The target is an ArsR-family DNA-binding transcriptional regulator from Bacteroidota.

Target sequence: MRRDVFQAIADPTRREIIGLLAQQPLHLNAVADQFDISRPAISKHIKILTQCGLVKIRKQGRERFCEPSYDALSEVAQWTLQYRHFWNEKLDALDQFLSKP

Starting nanobody, numbered sequentially along the chain: QLQLVESGGGLVQAGGSMRLSCAASGTVLLGLAGWHRQAPGKQRELVARIRPVSTDYDDSVKGRFTISRDNTKNTVYLQMNSLKVEDTAVYYCAAGKRLSPYPEYDRFDYWGQGTQVTVSS

A model of the two together, with the target as the first chain:
């Protein structure tokens, strides 16, 4: 059973992980180095993000890279856009977050 | 060991624009970075902060300053527009060793040497 994307992004650490990976793909260890929490805790976050389709693990030789997958974010975007007439100014801020390079 | 080097400071007329650059070396600067400034006789203050998912600005510079990052150059920028004499200060690039999940716990562990920005009337 796939994990709910809204539950996955409710955690601020998981949102920051997505933001890091949007900048460049990273080894799991490199992701863990960015946070003041344990490596096992980061590994659990990555697993949750993978299970909901927000992160993919790509193998390059013996290395395993975490990279973003944006397909699951379309559900979040669609959910927010159904209320766009209330949030026109706020949707510009959200769009910048989701489309950062 | 992370090293930060600021550039781009100097003299500018009020109403003008200036872009500060902060080149990082030793490690890739993906997490917490920011710009602080210290005017003569004043305490150092946070001007702008960038995190993977957000940016924050001091109220005195909102709408005039923009922090951004270029990962291909390992560089953080501060675009300063509509400069005022009150913006005159030494500007410091700073970075955090690690991200906290919440911005209120952010700590800046690495600092550049500073670059002088002088805004003349």
């Amino acid at each position: 059973m796939r994990r709910d994307v809204f539950q996955a992004i409710a955690d601020p650490t998981r949102r920051e992980i997505i933001g890091l990976l949007a900048q460049q793909p990273l080894h799991l260890n490199a992701v863990a180095d960015q946070f003041d929490i344990s490596r096992p805790a980061i590994s659990k976050h990555i697993k949750i993000l993978t299970q909901c389709g927000l992160v993919k693990i790509r193998k390059q030789g013996r290395e395993r890279f975490c990279e973003p997958s944006y397909d699951a974010l379309s559900e979040v975007a669609q959910w927010t856009l159904q209320y766009r007439h209330f949030w026109n100014e706020k949707l510009d801020a959200l769009d910048q977050f989701l489309s950062k390079p | 060991q992370l090293q930060l080097v600021e550039s781009g400071g100097g003299l500018v007329q009020a109403g003008g624009s200036m872009r500060l650059s902060c080149a990082a070396s030793g490690t890739v600067l993906l997490g917490l970075a920011g710009w602080h400034r210290q005017a003569p006789g004043k305490q150092r203050e946070l001007v702008a902060r960038i995190r993977p998912v957000s940016t924050d600005y001091d109220d005195s510079v909102k709408g005039r300053f923009t922090i951004s990052r270029d990962n291909t150059k390992n560089t953080v920028y501060l675009q300063m527009n509509s400069l005022k004499v009150e913006d005159t200060a030494v500007y410091y690039c700073a970075a955090g060793k690690r991200l906290s999940p919440y911005p209120e716990y952010d700590r800046f562990d690495y600092w550049g040497q500073g670059t002088q920005v002088t805004v003349s009337s």

All structures and binding outcomes here are computed predictions, not measurements.

In the computational model, does R98K tighten or loosen the complex with the target?

Result: It tightens the modelled complex, and this design becomes the incumbent. In the binder's CDR3, arginine lies against target Q34, F35 and D36 and hydrogen-bonds to the F35 backbone. Lysine still touches F35 and D36 but bonds to the backbone of target D33. Its shorter side chain may place the positive charge better at this helix end, where backbone carbonyls are typically exposed.

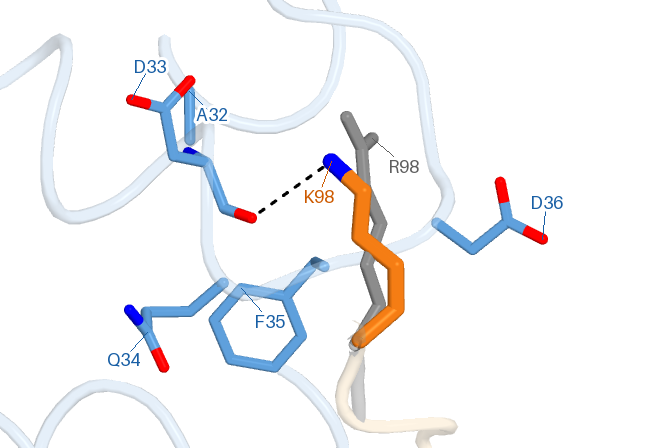
R98K beside target D33 to D36, with the old side chain gray, the new one orange and target residues blue. Throughout, dashed lines are the polar contacts of just the one model drawn; the text goes by what most predictions agree on, which may be fewer bonds.

If we make P52S, do we lose affinity?

Result: Yes, predicted affinity falls. This CDR2 proline rests on target G19 and L20. Serine keeps both contacts and adds hydrogen bonds to target E16, but these apparently cannot replace a rigid, nonpolar ring against the helix.

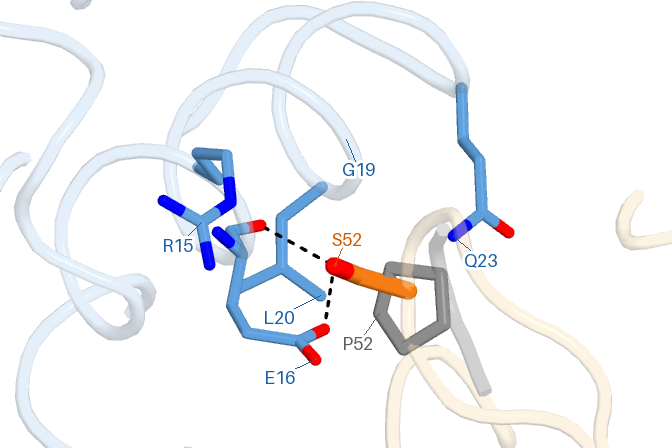
P52S beside target E16, G19 and L20.

Does V53Y+Y102L make this nanobody a better binder?

Result: No, it is predicted to be a worse one. In CDR2, tyrosine keeps valine's contact with target E16, adds a backbone hydrogen bond to it and reaches target R15. In CDR3, leucine loses the contact Y102 makes with target P12. This design alone cannot separate the two effects.

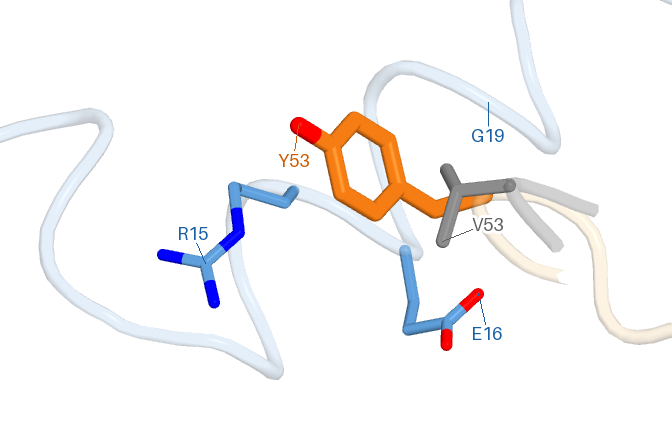
V53Y beside target R15, E16 and G19.

If L30N were adopted, would it be worth keeping?

Result: No, predicted binding declines sharply. The CDR1 leucine nestles against target Q23, Q24 and L26, with its backbone bonded to Q23. The asparagine design cannot be placed reliably, so its contacts are unknown, but a polar amide is probably a poor substitute for leucine's hydrophobic surface.

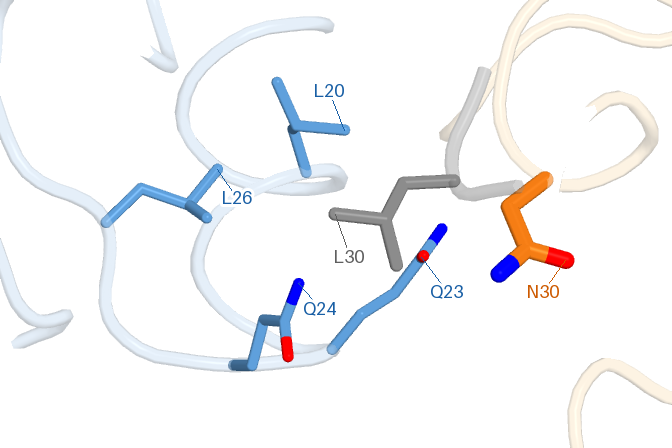
L30N with target L20, Q23, Q24 and L26.

Which better describes the Y102E design: a stronger binder than the incumbent, or a weaker one?

Result: Neither; it is predicted to bind about equally, and Y102 stays. Glutamate gives up the tyrosine's contact with target P12, while binder V53 gains a backbone bond to target E16 and binder K98 touches target Q34. The P12 contact seems dispensable.

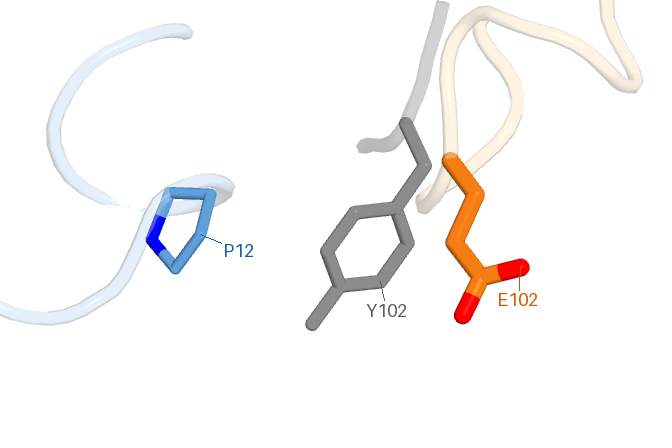
Y102E beside target P12.

In the model, does V53Y alone tighten or loosen the complex?

Result: It loosens the predicted complex. Tyrosine again extends valine's reach from target E16 to R15 and adds a backbone bond to E16. With binder Y102 untouched, the loss belongs to V53Y. The extra contacts do not explain it, though the ring may be too bulky this close to the helix.

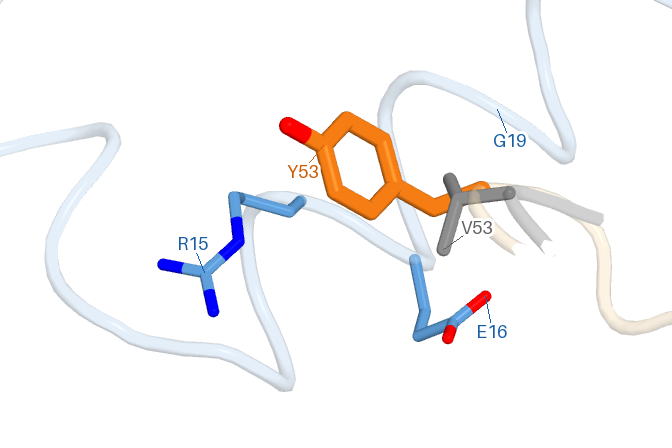
V53Y on its own, beside target R15, E16 and G19.

If we make G31S, does it cost affinity?

Result: Yes, computed affinity drops. The CDR1 glycine only grazes target L20 and Q34. Serine hydrogen-bonds to Q34, but neighboring binder L30 loses its backbone bond to target Q23 and its packing against Q23 and Q24. Even a small side chain here seems to unseat the leucine.

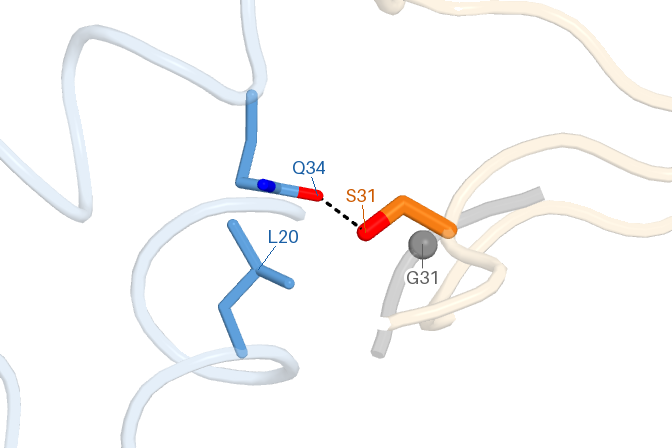
G31S beside target L20 and Q34.

Does P52H make for a better binder?

Result: No, a worse one in the model. Histidine retains proline's contacts with target G19 and L20 and adds hydrogen bonds to target E16 and Q23, while binder V53 and S54 also bond to E16. However, binder L30 again loses its hold on target Q23 and Q24. As with serine at position 52, extra hydrogen bonds appear not to make up for proline's shape.

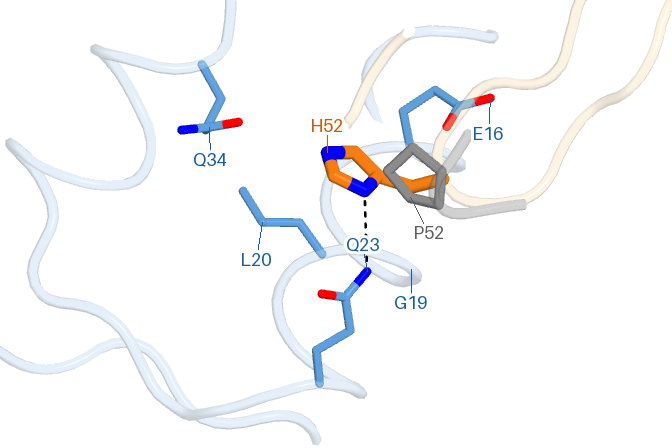
P52H beside target E16, G19, L20 and Q23.

Would G31T+K98M be worth keeping for binding purposes?

Result: No, predicted binding declines steeply, and no dependable bound structure emerges. Threonine adds bulk where glycine skims target L20 and Q34, and methionine lacks the amine with which lysine bonds to the target D33 backbone. Either or both could be responsible.

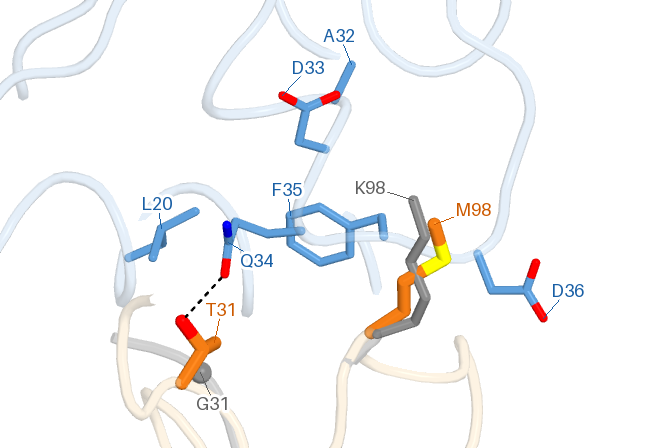
G31T+K98M with target L20 and D33 to D36.

Is the L99H design a stronger binder than the incumbent, or a weaker one?

Result: A weaker one, by prediction. This CDR3 leucine touches target E16 and F35 and pairs backbone to backbone with target Q34. Histidine keeps the pairing and the F35 contact and adds bonds to E16 and Q34, while binder K98 switches its bond from target D33 to F35. That shift, or a more polar group against the phenyl ring, may account for the loss.

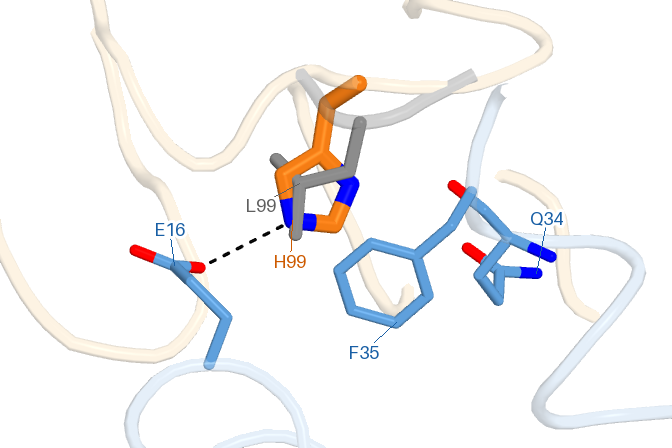
L99H beside target E16, Q34 and F35.

In the computational model, does V53A tighten or loosen the complex?

Result: It tightens the modelled complex and joins R98K in the incumbent. Alanine still touches target E16 and adds a backbone bond to it. Binder P52 and S54 now engage E16 too, and binder L30 reaches target L20, although Y102 leaves target P12. Since tyrosine does worse than valine and alanine better, a small side chain probably lets CDR2 settle against the helix.

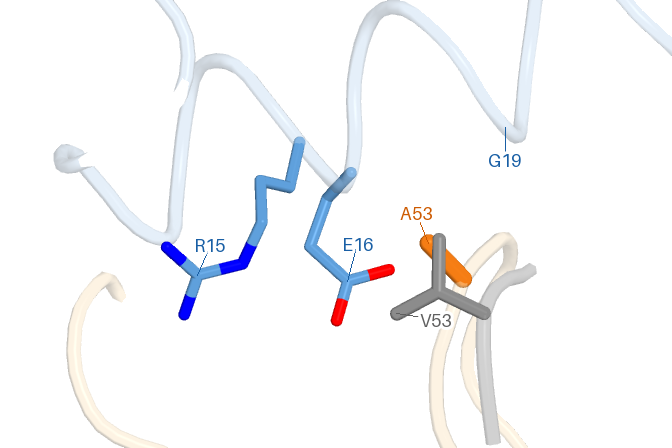
V53A beside target R15, E16 and G19.

If we make L30I, do we lose affinity?

Result: No, predicted affinity is about the same, and the incumbent keeps L30. Isoleucine preserves the contacts with target L20, Q23, Q24 and L26 and the backbone bond to Q23, and also touches target Q34. Set against the asparagine outcome, this suggests that hydrophobic character matters more than branching.

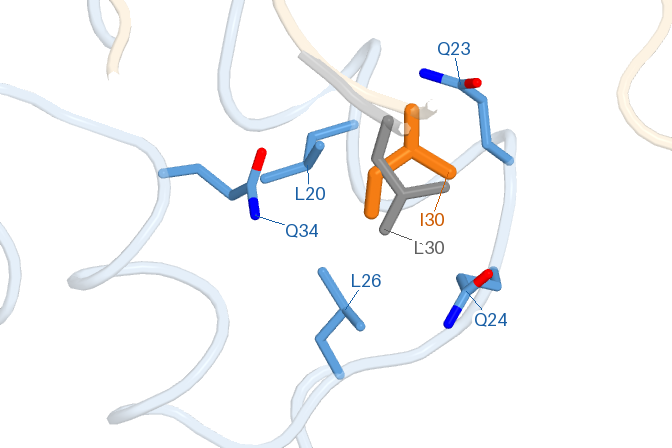
L30I among target L20, Q23, Q24, L26 and Q34.

Does V28I+S54T make this nanobody a better binder?

Result: Yes, in the model it does, and both substitutions enter the incumbent. In CDR1, valine has no persistent target contact, whereas isoleucine just brushes target Q24. In CDR2, threonine keeps serine's hydrogen bond to target E16. Such small contact changes do not explain the gain, and neither substitution can be credited alone.

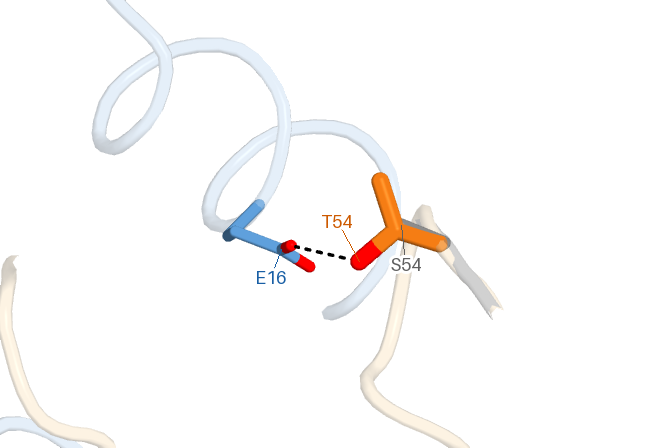
S54T beside target E16.

If R51N were adopted, would it be worth keeping?

Result: No, predicted binding declines. The CDR2 arginine forms a salt bridge with target E16, which neutral asparagine reduces to a hydrogen bond. Binder A53 and T54 also lose their bonds to E16, and new packing by binder A53 and L99 does not compensate. The charge pair likely anchors the surrounding network.

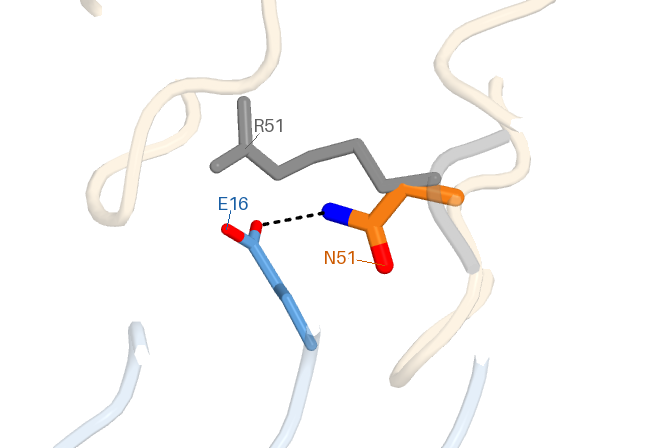
R51N beside target E16.

Which better describes A53V+Y105N: stronger than the incumbent, or weaker?

Result: Much weaker, by prediction. Valine makes the same kinds of contact with target E16 as alanine, and CDR3 position 105 has no lasting target contact before or after, so the contacts offer no explanation. Undoing V53A plausibly contributes, and Y105 might support the loop's shape, but their shares are unknown.

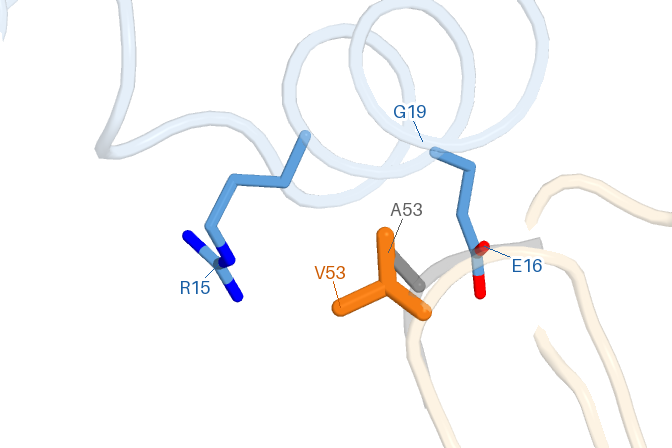
A53V beside target R15, E16 and G19.

In the model, does L99I tighten or loosen the complex?

Result: Neither; modelled binding is essentially unchanged, and L99 stays. Both residues lean on target F35 and form backbone-to-backbone bonds with target Q34 and D36. Either aliphatic side chain seems to suit this spot better than histidine.

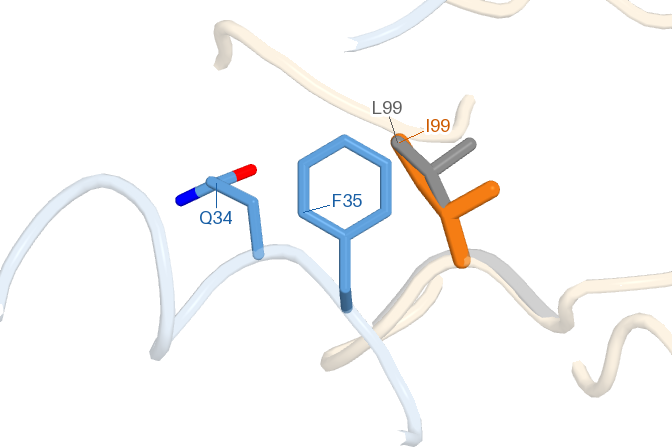
L99I beside target Q34 and F35.

If we make A53V+K98V, do we lose affinity?

Result: Yes, predicted affinity falls a long way. Binder V98 still touches target Q34, F35 and D36 but lacks lysine's bond to the D33 backbone. Meanwhile, binder positions 53 and 54 lose their hydrogen bonds to target E16. With both loops disturbed, the loss cannot be assigned to one substitution.

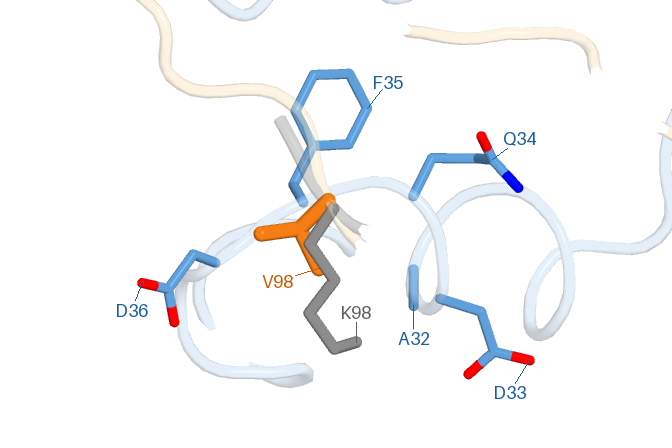
K98V beside target D33 to D36.

Does K98G make for a better binder?

Result: No, it is predicted to be far worse, with no trustworthy bound arrangement. Glycine removes the side chain that bonds to target D33 and lies along Q34, F35 and D36, and it may also make CDR3 too flexible.

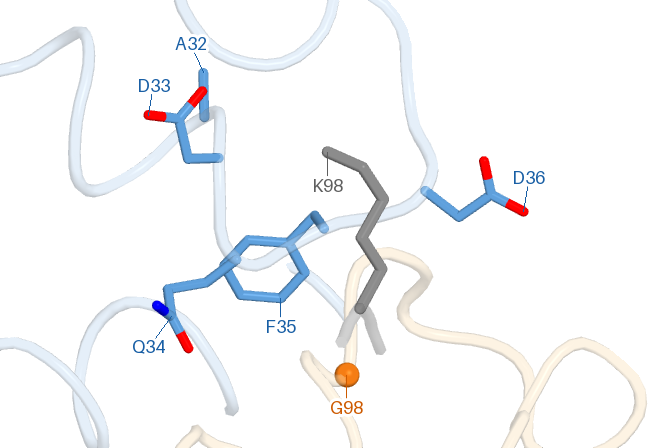
K98G laid onto the incumbent's pose, beside target A32 to D36.

The best design overall carries V28I+V53A+S54T+R98K. It is predicted to bind far better than the starting nanobody, with moderate confidence in the modelled interface.

Final sequence: QLQLVESGGGLVQAGGSMRLSCAASGTILLGLAGWHRQAPGKQRELVARIRPATTDYDDSVKGRFTISRDNTKNTVYLQMNSLKVEDTAVYYCAAGKKLSPYPEYDRFDYWGQGTQVTVSS

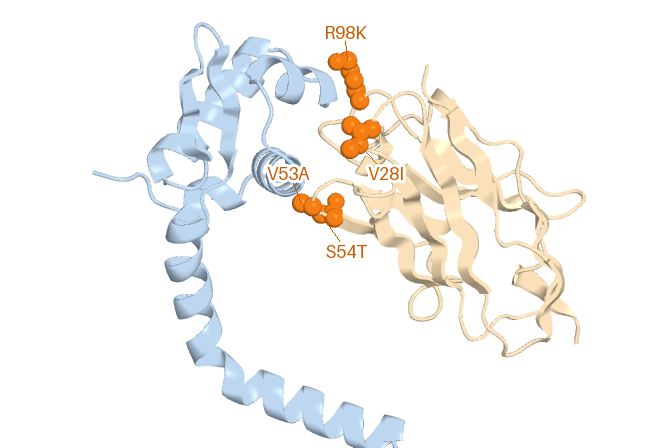
The whole final complex, with the target pale blue, the binder pale orange and side chains that differ from the start as orange spheres.

The predictions favor a binder that holds three patches of this target. Around target E16, G19 and L20, they favor a CDR2 with positively charged R51, rigid P52, a small residue at 53 and a hydroxyl at 54 that bonds to E16, although T54 is tested only together with I28. Against target L20, Q23, Q24 and L26, they favor leucine or isoleucine at binder position 30, with glycine at 31. Along target D33 to D36, they favor lysine at binder position 98 and leucine or isoleucine at 99, whose backbone pairs with the target's.

The predictions argue against asparagine at binder position 30, added bulk at 31 or 53, histidine at 99, and removing R51, P52 or the K98 side chain. Extra hydrogen bonds are a poor guide on their own, since several designs gain them and are still predicted to bind more weakly.